# Shaping a nanobody against a type VI secretion protein

The nanobody covered a largely helical surface of a type VI secretion protein from Alcaligenaceae, including a short loop between two of the helices.

Target sequence: MKQPVRISFVFLFAALAACTSAPSPQAADALQQVRDEYAASQFGAVARTVATSDALATAPTPMRVEALKLQAFSYCVIGYRQLCEDSFARILQLQPSFELAPNETGHPQWGPAFRSAKAAQVH

Starting nanobody, numbered sequentially along its chain: QVQLVESGGGSVQAGGSLRLSCAASGVWSDIFMMGWFRQAPGKQREFVAAILLKNGSTYYADSVKGRFTITRDNAKNTMYLQMDSLKPEDTAVYYCNALFWDHDDDAETYWGQGTQVTVSS

Predicted complex (target, then binder):
């Protein structure tokens, strides 16, 4: 009598749900405010909101990078070139591999400012 | 509602110094950032210097770094630009700018009328 070997597949889905917490509601609201201000061409408001939001300052890196990018764009559009470059430099400190999107790189104001910040990046 | 009045422009020989002033009328405490821009005849307006009023951080265009100094006097609601070692290429109309915030977190930008700086060889 041949006994069949039964292989019980216990699907151990190791839930890589390491207990991740969502970003704070305050950080999400602050980032949405930055987006709305930028879309409304309120560039001074963008710069201030990013500079003064404690919730954004402690937000996950992707959110901080987006906020700083919109701040850099805002500074460049209103002609504050060195603050634009400083905002890009702060992005590169958080995420050294950061690149502008293809539809962003050619902009006449922040395109050159981003390239200057990248060139000033050490190592 | 905010008005910016530039003063202190004039003519000077190369190597000379001038001090520009920008007096703000209205609510000084609501200004986030102040800056100086300049426009030479036939050229686009360019950034010169800025100061963040809350913490005093300063920023300069590469072409003026080490020669120009931006400062503020909160008691007089006035920003200054000390311009030393002036060159003929510094000849321009200099404009004061303020980034203003209001009660609704909307910021506005205000421009002065400009002051002429002429640097002769």
């Amino acid at each position: 009598m041949k006994q069949p070997v039964r292989i019980s597949f216990v699907f151990l889905f190791a839930a890589l749900a390491a207990c991740t917490s969502a970003p704070s509601p305050q950080a999400a609201d602050a980032l949405q405010q930055v987006r709305d201000e930028y879309a409304a061409s309120q560039f001074g408001a963008v710069a201030r909101t990013v500079a003064t939001s404690d919730a954004l300052a402690t937000a996950p890196t992707p959110m901080r990078v987006e906020a700083l990018k919109l701040q850099a764009f805002s500074y460049c559009v209103i002609g504050y070139r060195q603050l634009c470059e400083d905002s890009f430099a702060r992005i590169l400190q958080l995420q050294p591999s950061f690149e502008l999107a293809p539809n962003e790189t050619g902009h006449p104001q922040w395109g050159p400012a981003f390239r200057s910040a990248k060139a000033a990046q050490v190592h | 509602q905010v008005q910016l009045v530039e003063s202190g422009g004039g003519s000077v020989q190369a190597g000379g110094s001038l001090r520009l002033s920008c007096a703000a009328s209205g609510v000084w405490s609501d200004i986030f950032m102040m800056g100086w821009f300049r426009q030479a005849p036939g050229k686009q307006r360019e950034f010169v210097a800025a100061i963040l009023l809350k913490n005093g951080s300063t920023y300069y265009a590469d072409s003026v770094k080490g020669r120009f100094t931006i400062t503020r006097d909160n008691a007089k609601n006035t920003m200054y630009l000390q311009m030393d070692s002036l060159k003929p290429e510094d000849t321009a109309v200099y404009y004061c700018n303020a980034l203003f915030w209001d009660h609704d977190d909307d910021a506005e930008t205000y421009w002065g009328q400009g002051t002429q700086v002429t640097v002769s060889s």

One patch of the target centred on Y80 in that loop, flanked by Y75, I78, G79, Q82, L83 and D86. The nanobody met it with M33, F37, F47, A50, Y59, N97 and L99. A second patch, the helix bearing target A47, R48 and A51, lay against nanobody F32 and W101.

All structures and effects on binding described here were computed, not measured.

## CDR1 and the CDR3 loop

Model output for M33V showed improved binding over the starting design. In CDR1, the methionine had rested against target Y75, Y80 and L83. Valine kept the last two contacts, and nanobody Y59 gained a hydrogen bond to target D86. A shorter hydrophobic side chain may have let this face settle more comfortably. The design became the current lead.

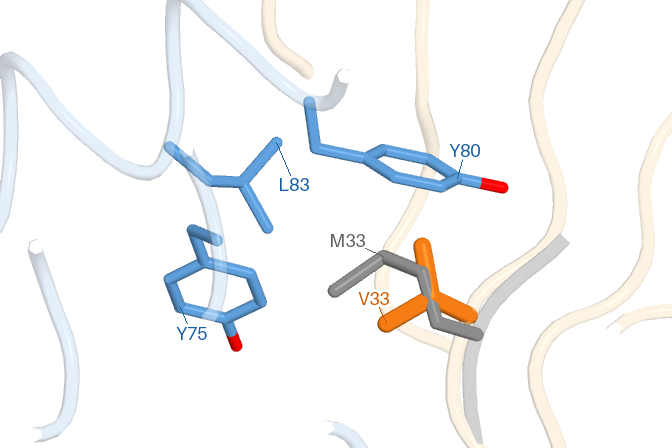
M33V beside target Y75, Y80 and L83, with the old side chain in gray, the new one in orange and target residues in blue. Here and below, any dashes link polar atoms that lie close in one sampled model; a bond that most other predictions lack is treated as absent in the text.

Following H103S, the complex showed essentially unchanged predicted binding. Neither histidine nor serine at this CDR3 position made a lasting contact with the target, which probably explains the indifference. The substitution was not kept.

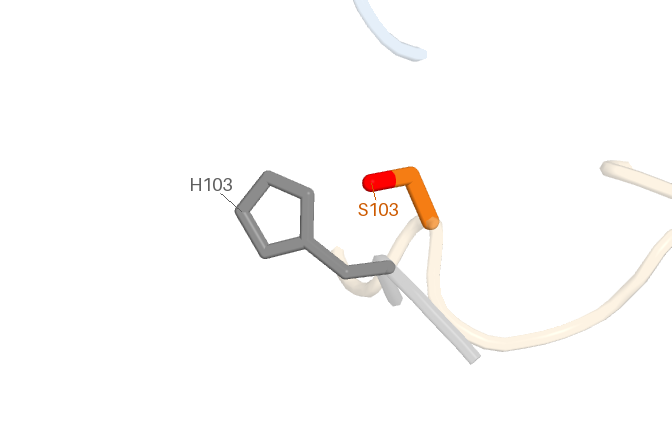
H103S, with no target residue near enough to be drawn.

By the model's reckoning, the F32N variant was a weaker binder than the current lead. The CDR1 phenylalanine had lain across target A47, R48 and A51. Asparagine kept only R48 of these and added a hydrogen bond to the backbone of target G44, while nanobody K54 reached target T52. The new contacts apparently could not replace a broad nonpolar ring against the helix, and F32 stayed.

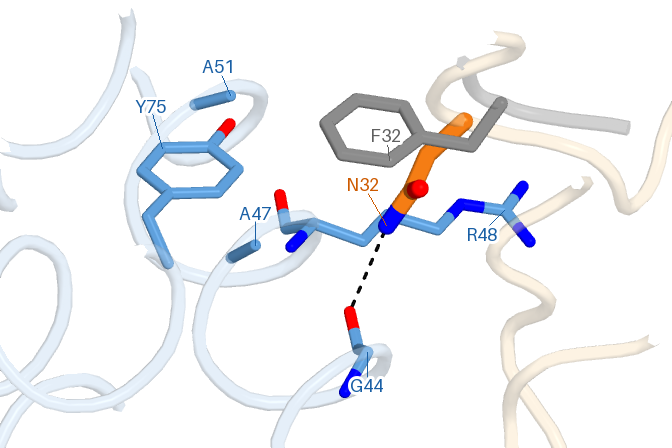
F32N with target G44, A47, R48, A51 and Y75.

For D106W, the model indicated binding about equal to that of the current lead. Aspartate at this CDR3 position only grazed target Q42, and tryptophan did no more. A large side chain generally helps only where it has a surface to lie against, and this one was not carried forward.

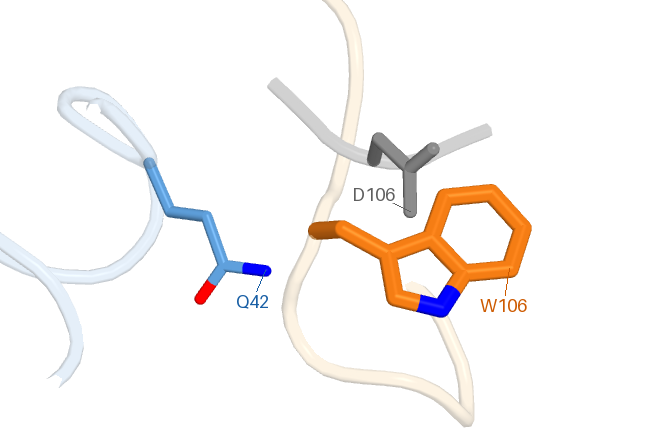
D106W near target Q42.

Following F32M+L99N, predicted binding fell far below that of the current lead. Methionine merely brushed target A47, R48 and Y75, whereas phenylalanine had sat firmly on the helix. In CDR3, leucine had leaned on target G44 and I78, but asparagine only skimmed I78 and Y80. Nanobody W101 did gain contact with target A47. Loosening two nonpolar contacts at once probably caused the loss, though their shares cannot be separated, and both substitutions were dropped.

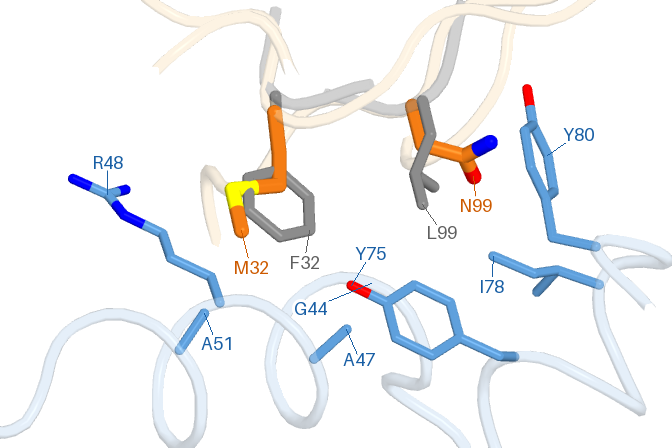
F32M+L99N with target G44, A47, R48, A51, Y75, I78 and Y80.

## The surface around target Y80 and L83

Model output for Y59N+L99I showed greatly impaired binding. Y59 in CDR2 had lain along target Q82, L83 and D86, hydrogen bonding to the last. Asparagine preserved that bond and the contacts with Q82 and L83, but no longer nestled against D86. Isoleucine at 99 retained target G44 and I78 and added Y80. Such modest changes do not readily explain so large a drop, although the missing aromatic surface may have mattered. The current lead stood.

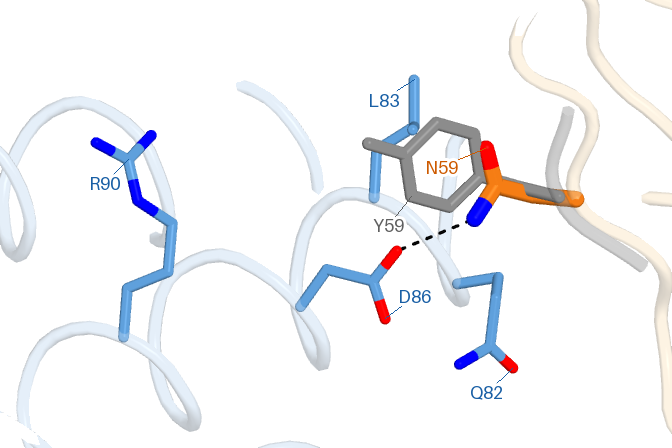
Y59N with target Q82, L83, D86 and R90.

Following Y59Q+D106E, the complex was predicted to bind far less well than the current lead. The model could not place the nanobody reliably, so no new contacts could be read. Because D106 had scarcely met target Q42 and had tolerated tryptophan, removing the tyrosine from target Q82, L83 and D86 seems the likelier cause. Neither substitution was kept.

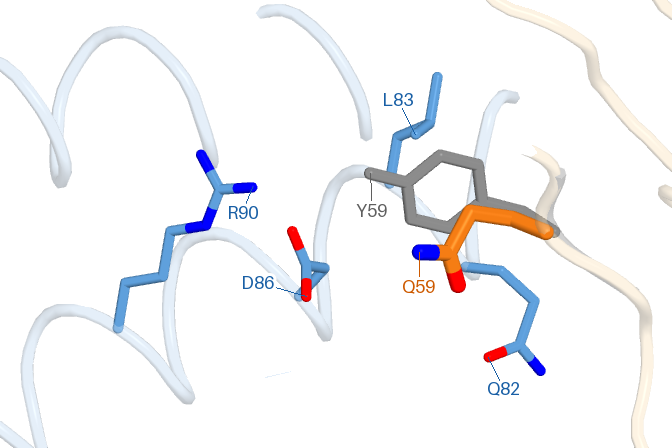
Y59Q with target Q82, L83, D86 and R90.

By the model's reckoning, V33A was about as good a binder as the current lead. Valine's contacts with target Y80 and L83 dwindled to a light touch on Y80, at no clear cost. This suggests that the earlier gain at position 33 came more from removing methionine's bulk than from any particular contact made by valine. V33 remained.

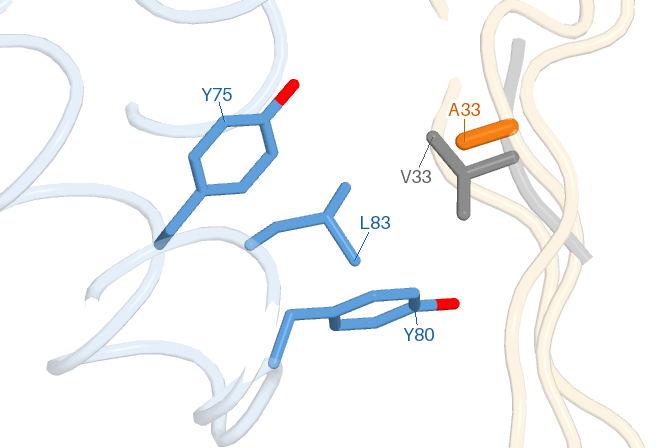
V33A with target Y75, Y80 and L83.

For Y59L+N97L, the model returned much poorer binding than for the current lead. No dependable arrangement of the complex emerged. Nanobody Y59 had hydrogen bonded to target D86, while N97 in CDR3 had both touched and hydrogen bonded to target Y80. Leucine's side chain can form neither bond, so either substitution could have been responsible, and both were discarded.

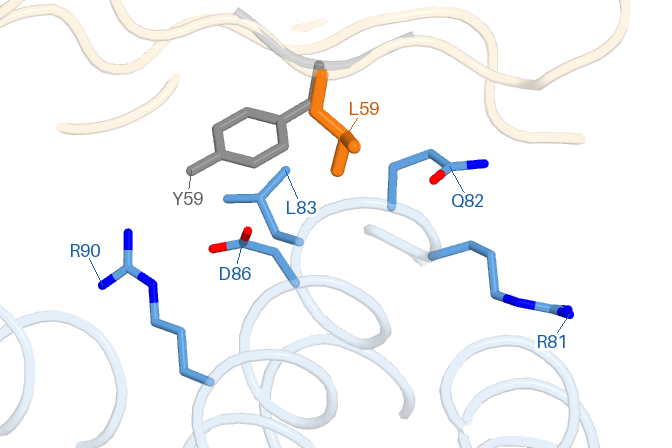
Y59L, laid onto the earlier design's pose, with target R81, Q82, L83, D86 and R90.

Following A50R, computed binding dropped sharply. This CDR2 alanine had sat directly against target Y80. Arginine kept that contact and hydrogen bonded to target Q82, and nanobody L99 picked up target Y75. However, nanobody F47 lost target Q82, and Y59 lost both its contact with target L83 and its bond to D86. The long side chain seems to have gained its hydrogen bond by disturbing its neighbours, and alanine was retained.

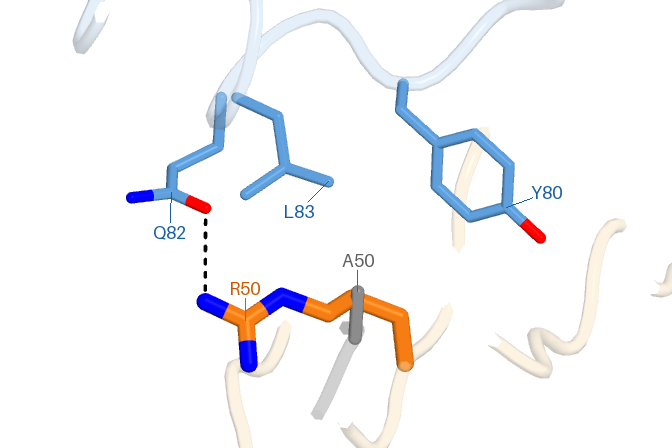
A50R with target Y80, Q82 and L83.

## CDR2 and contacts across both patches

The model rated K54T about level with the current lead. The CDR2 lysine had only brushed target A51, and threonine made no persistent contact. Neither length nor positive charge appeared to matter much at this edge, and the substitution was set aside.

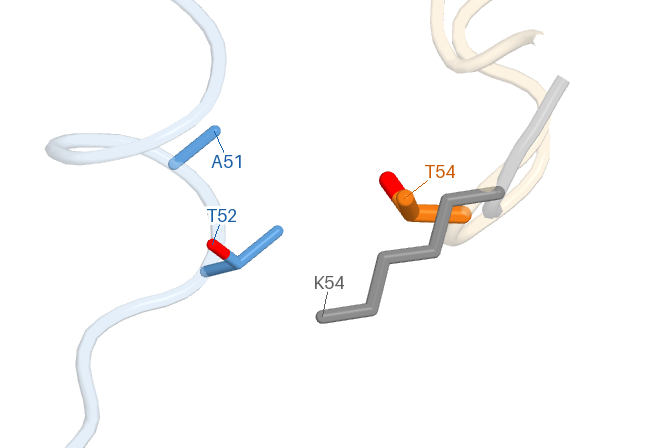
K54T near target A51 and T52.

Model output for L52I showed essentially unaltered binding. Leucine, also in CDR2, had made a glancing contact with target L83 that isoleucine did not maintain. That contact presumably contributed little, and the current lead kept L52.

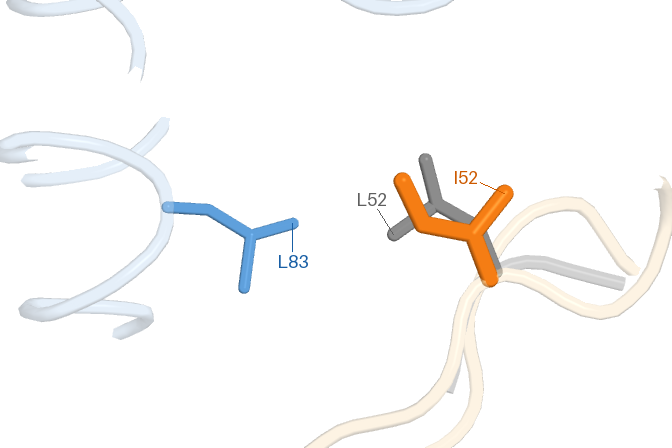
L52I near target L83.

Following F32D+L99R, predicted binding was far weaker, and the model settled on no trustworthy placement. The original side chains had covered target A47, R48 and A51 on one side and G44 and I78 on the other. Charged groups are costly to bury against such largely nonpolar surfaces, which may explain the result even with target R48 available as a partner for aspartate. The pair was rejected.

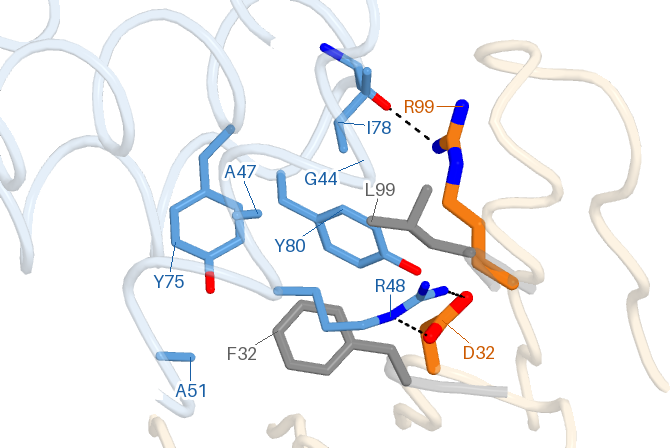
F32D+L99R with target G44, A47, R48, A51, Y75, I78 and Y80.

By the model's reckoning, A50Y+A107T was a much weaker binder than the current lead. Its position on the target was too uncertain to assign contacts. A107 in CDR3 had made no stable contact, whereas A50 had abutted target Y80, so crowding by the new tyrosine is the more plausible cause. That reading agrees with A50R, though this design did not isolate it. Neither substitution went forward.

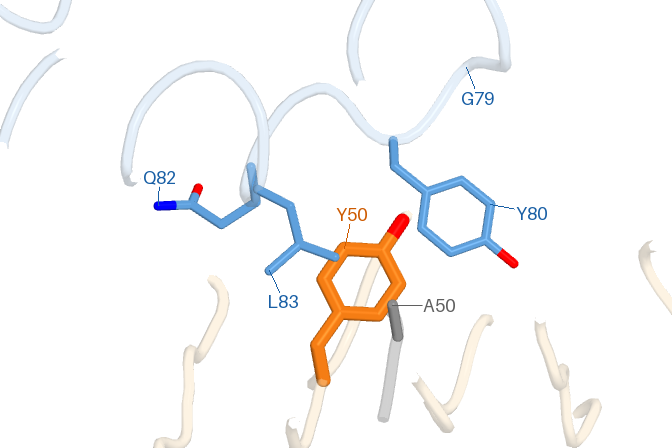
A50Y with target G79, Y80, Q82 and L83.

## The loops facing target R48 and Y80

Model output for W101G+D102S showed improved binding over the current lead. The CDR3 tryptophan had pressed against target A45 and R48, while glycine only lightly touched G44, A45 and R48. Serine at 102 grazed target A45, where aspartate had made no regular contact. Meanwhile, the backbone of nanobody F100 gained a hydrogen bond to target R48.

Trading a bulky ring for flexible glycine may have let the main chain approach the arginine, but neither substitution was tested alone. Both joined M33V in the new current lead.

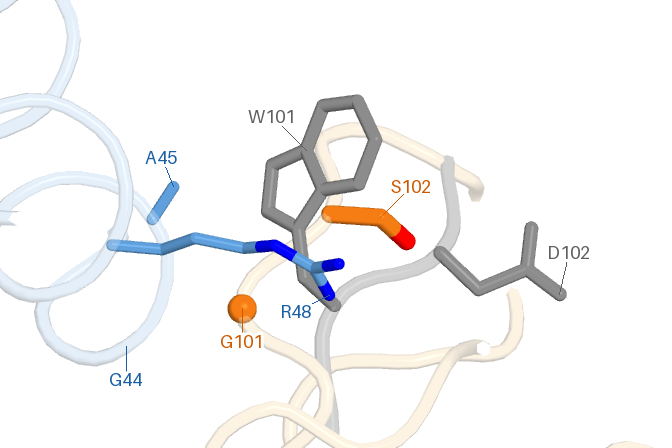
W101G+D102S with target G44, A45 and R48.

Following A50V, predicted binding was far below that of the new lead. Valine kept alanine's contact with target Y80 and added L83. The backbones of nanobody G35 and G101 gained hydrogen bonds to target Y80 and R48, respectively. Against this, the backbones of nanobody D30 and F100 lost their bonds to target R48, and F32 lost target Y75. Even two extra methyl groups appeared enough to shift the fit across the interface, so A50 stayed.

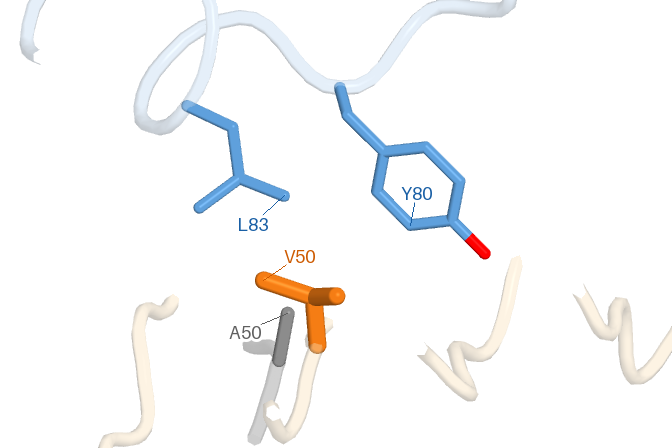
A50V with target Y80 and L83.

The model judged D30V+G101W a weaker binder than the current lead. Tryptophan regained its contacts with target A45 and R48, but the backbone bond from nanobody F100 to R48 disappeared. In CDR1, the backbone of D30 had also bonded to that arginine, whereas valine held no steady contact. This fits the idea that a ring at 101 obstructs backbone bonding, although D30V may have contributed. Both were dropped.

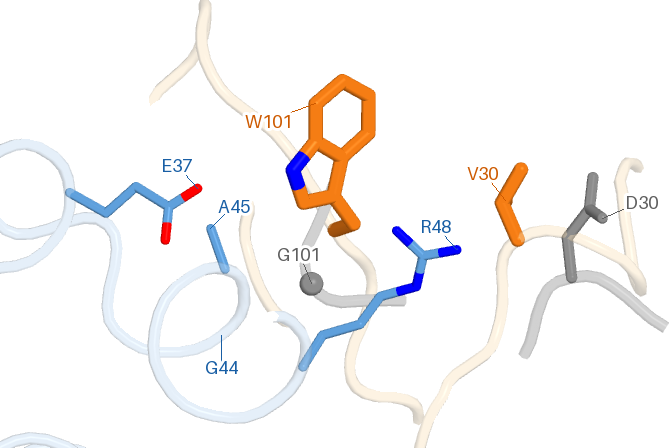
D30V+G101W with target E37, G44, A45 and R48.

For N97I, the model predicted severely impaired binding and found no convincing way to seat the nanobody. Asparagine had rested against target Y80 and hydrogen bonded to it. Isoleucine is of broadly similar size, but it is nonpolar and branches close to the backbone. Together with the design containing N97L, this suggests that the target tyrosine favors a compact polar partner here. N97 was retained.

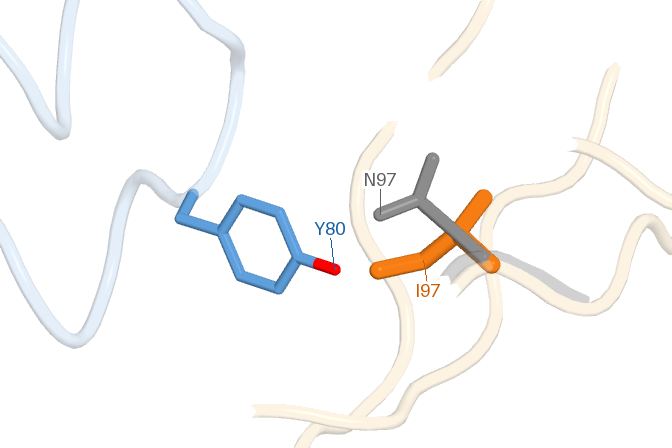
N97I, laid onto the earlier design's pose, with target Y80.

## The interface as a whole

The best design carried M33V+W101G+D102S. It was predicted to bind far better than the starting nanobody, with a confidently modelled interface.

Final sequence: QVQLVESGGGSVQAGGSLRLSCAASGVWSDIFVMGWFRQAPGKQREFVAAILLKNGSTYYADSVKGRFTITRDNAKNTMYLQMDSLKPEDTAVYYCNALFGSHDDDAETYWGQGTQVTVSS

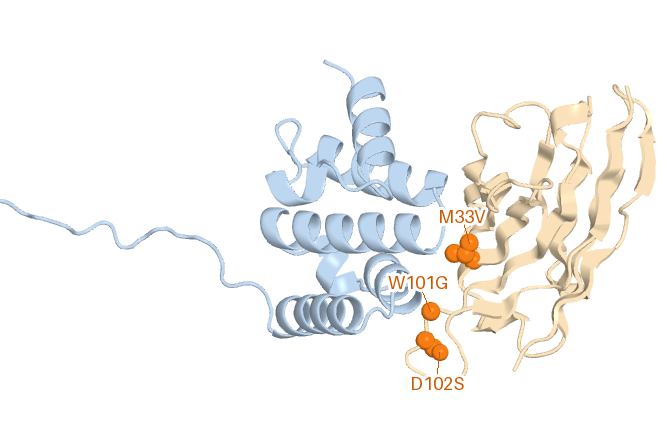
The final complex, with the target in pale blue, the nanobody in pale orange and the side chains that differ from the start as orange spheres.

Around target Y80, the predictions favored a close but uncrowded fit: alanine at nanobody position 50, a small residue such as valine or alanine at 33, and a hydrogen-bonding asparagine at 97. Framework F37 and F47 also lined this patch, though neither was varied. Tyrosine at 59 covered target Q82, L83 and D86, and leucine at 99 covered target G44, I78 and Y80. Every design replacing either fared far worse, but always with a second substitution present.

At the helix bearing target R48, the predictions favored phenylalanine at nanobody position 32 and the small glycine–serine pair at 101 and 102, with the backbones of D30 and F100 bonding to the arginine. The single substitutions at 52, 54, 103 and 106 made little difference when tried. In the final design, however, nanobody H103 hydrogen bonded to target E37, and E108 met target Q42 and the backbone of G44, so that part of CDR3 may no longer be as tolerant.

The predictions argued against enlarging position 50, putting a nonpolar residue at 97, or exchanging the side chains at 32, 59 and 99 for small polar or charged ones. They favored keeping those broad contacts intact while leaving room for target Y80 and R48.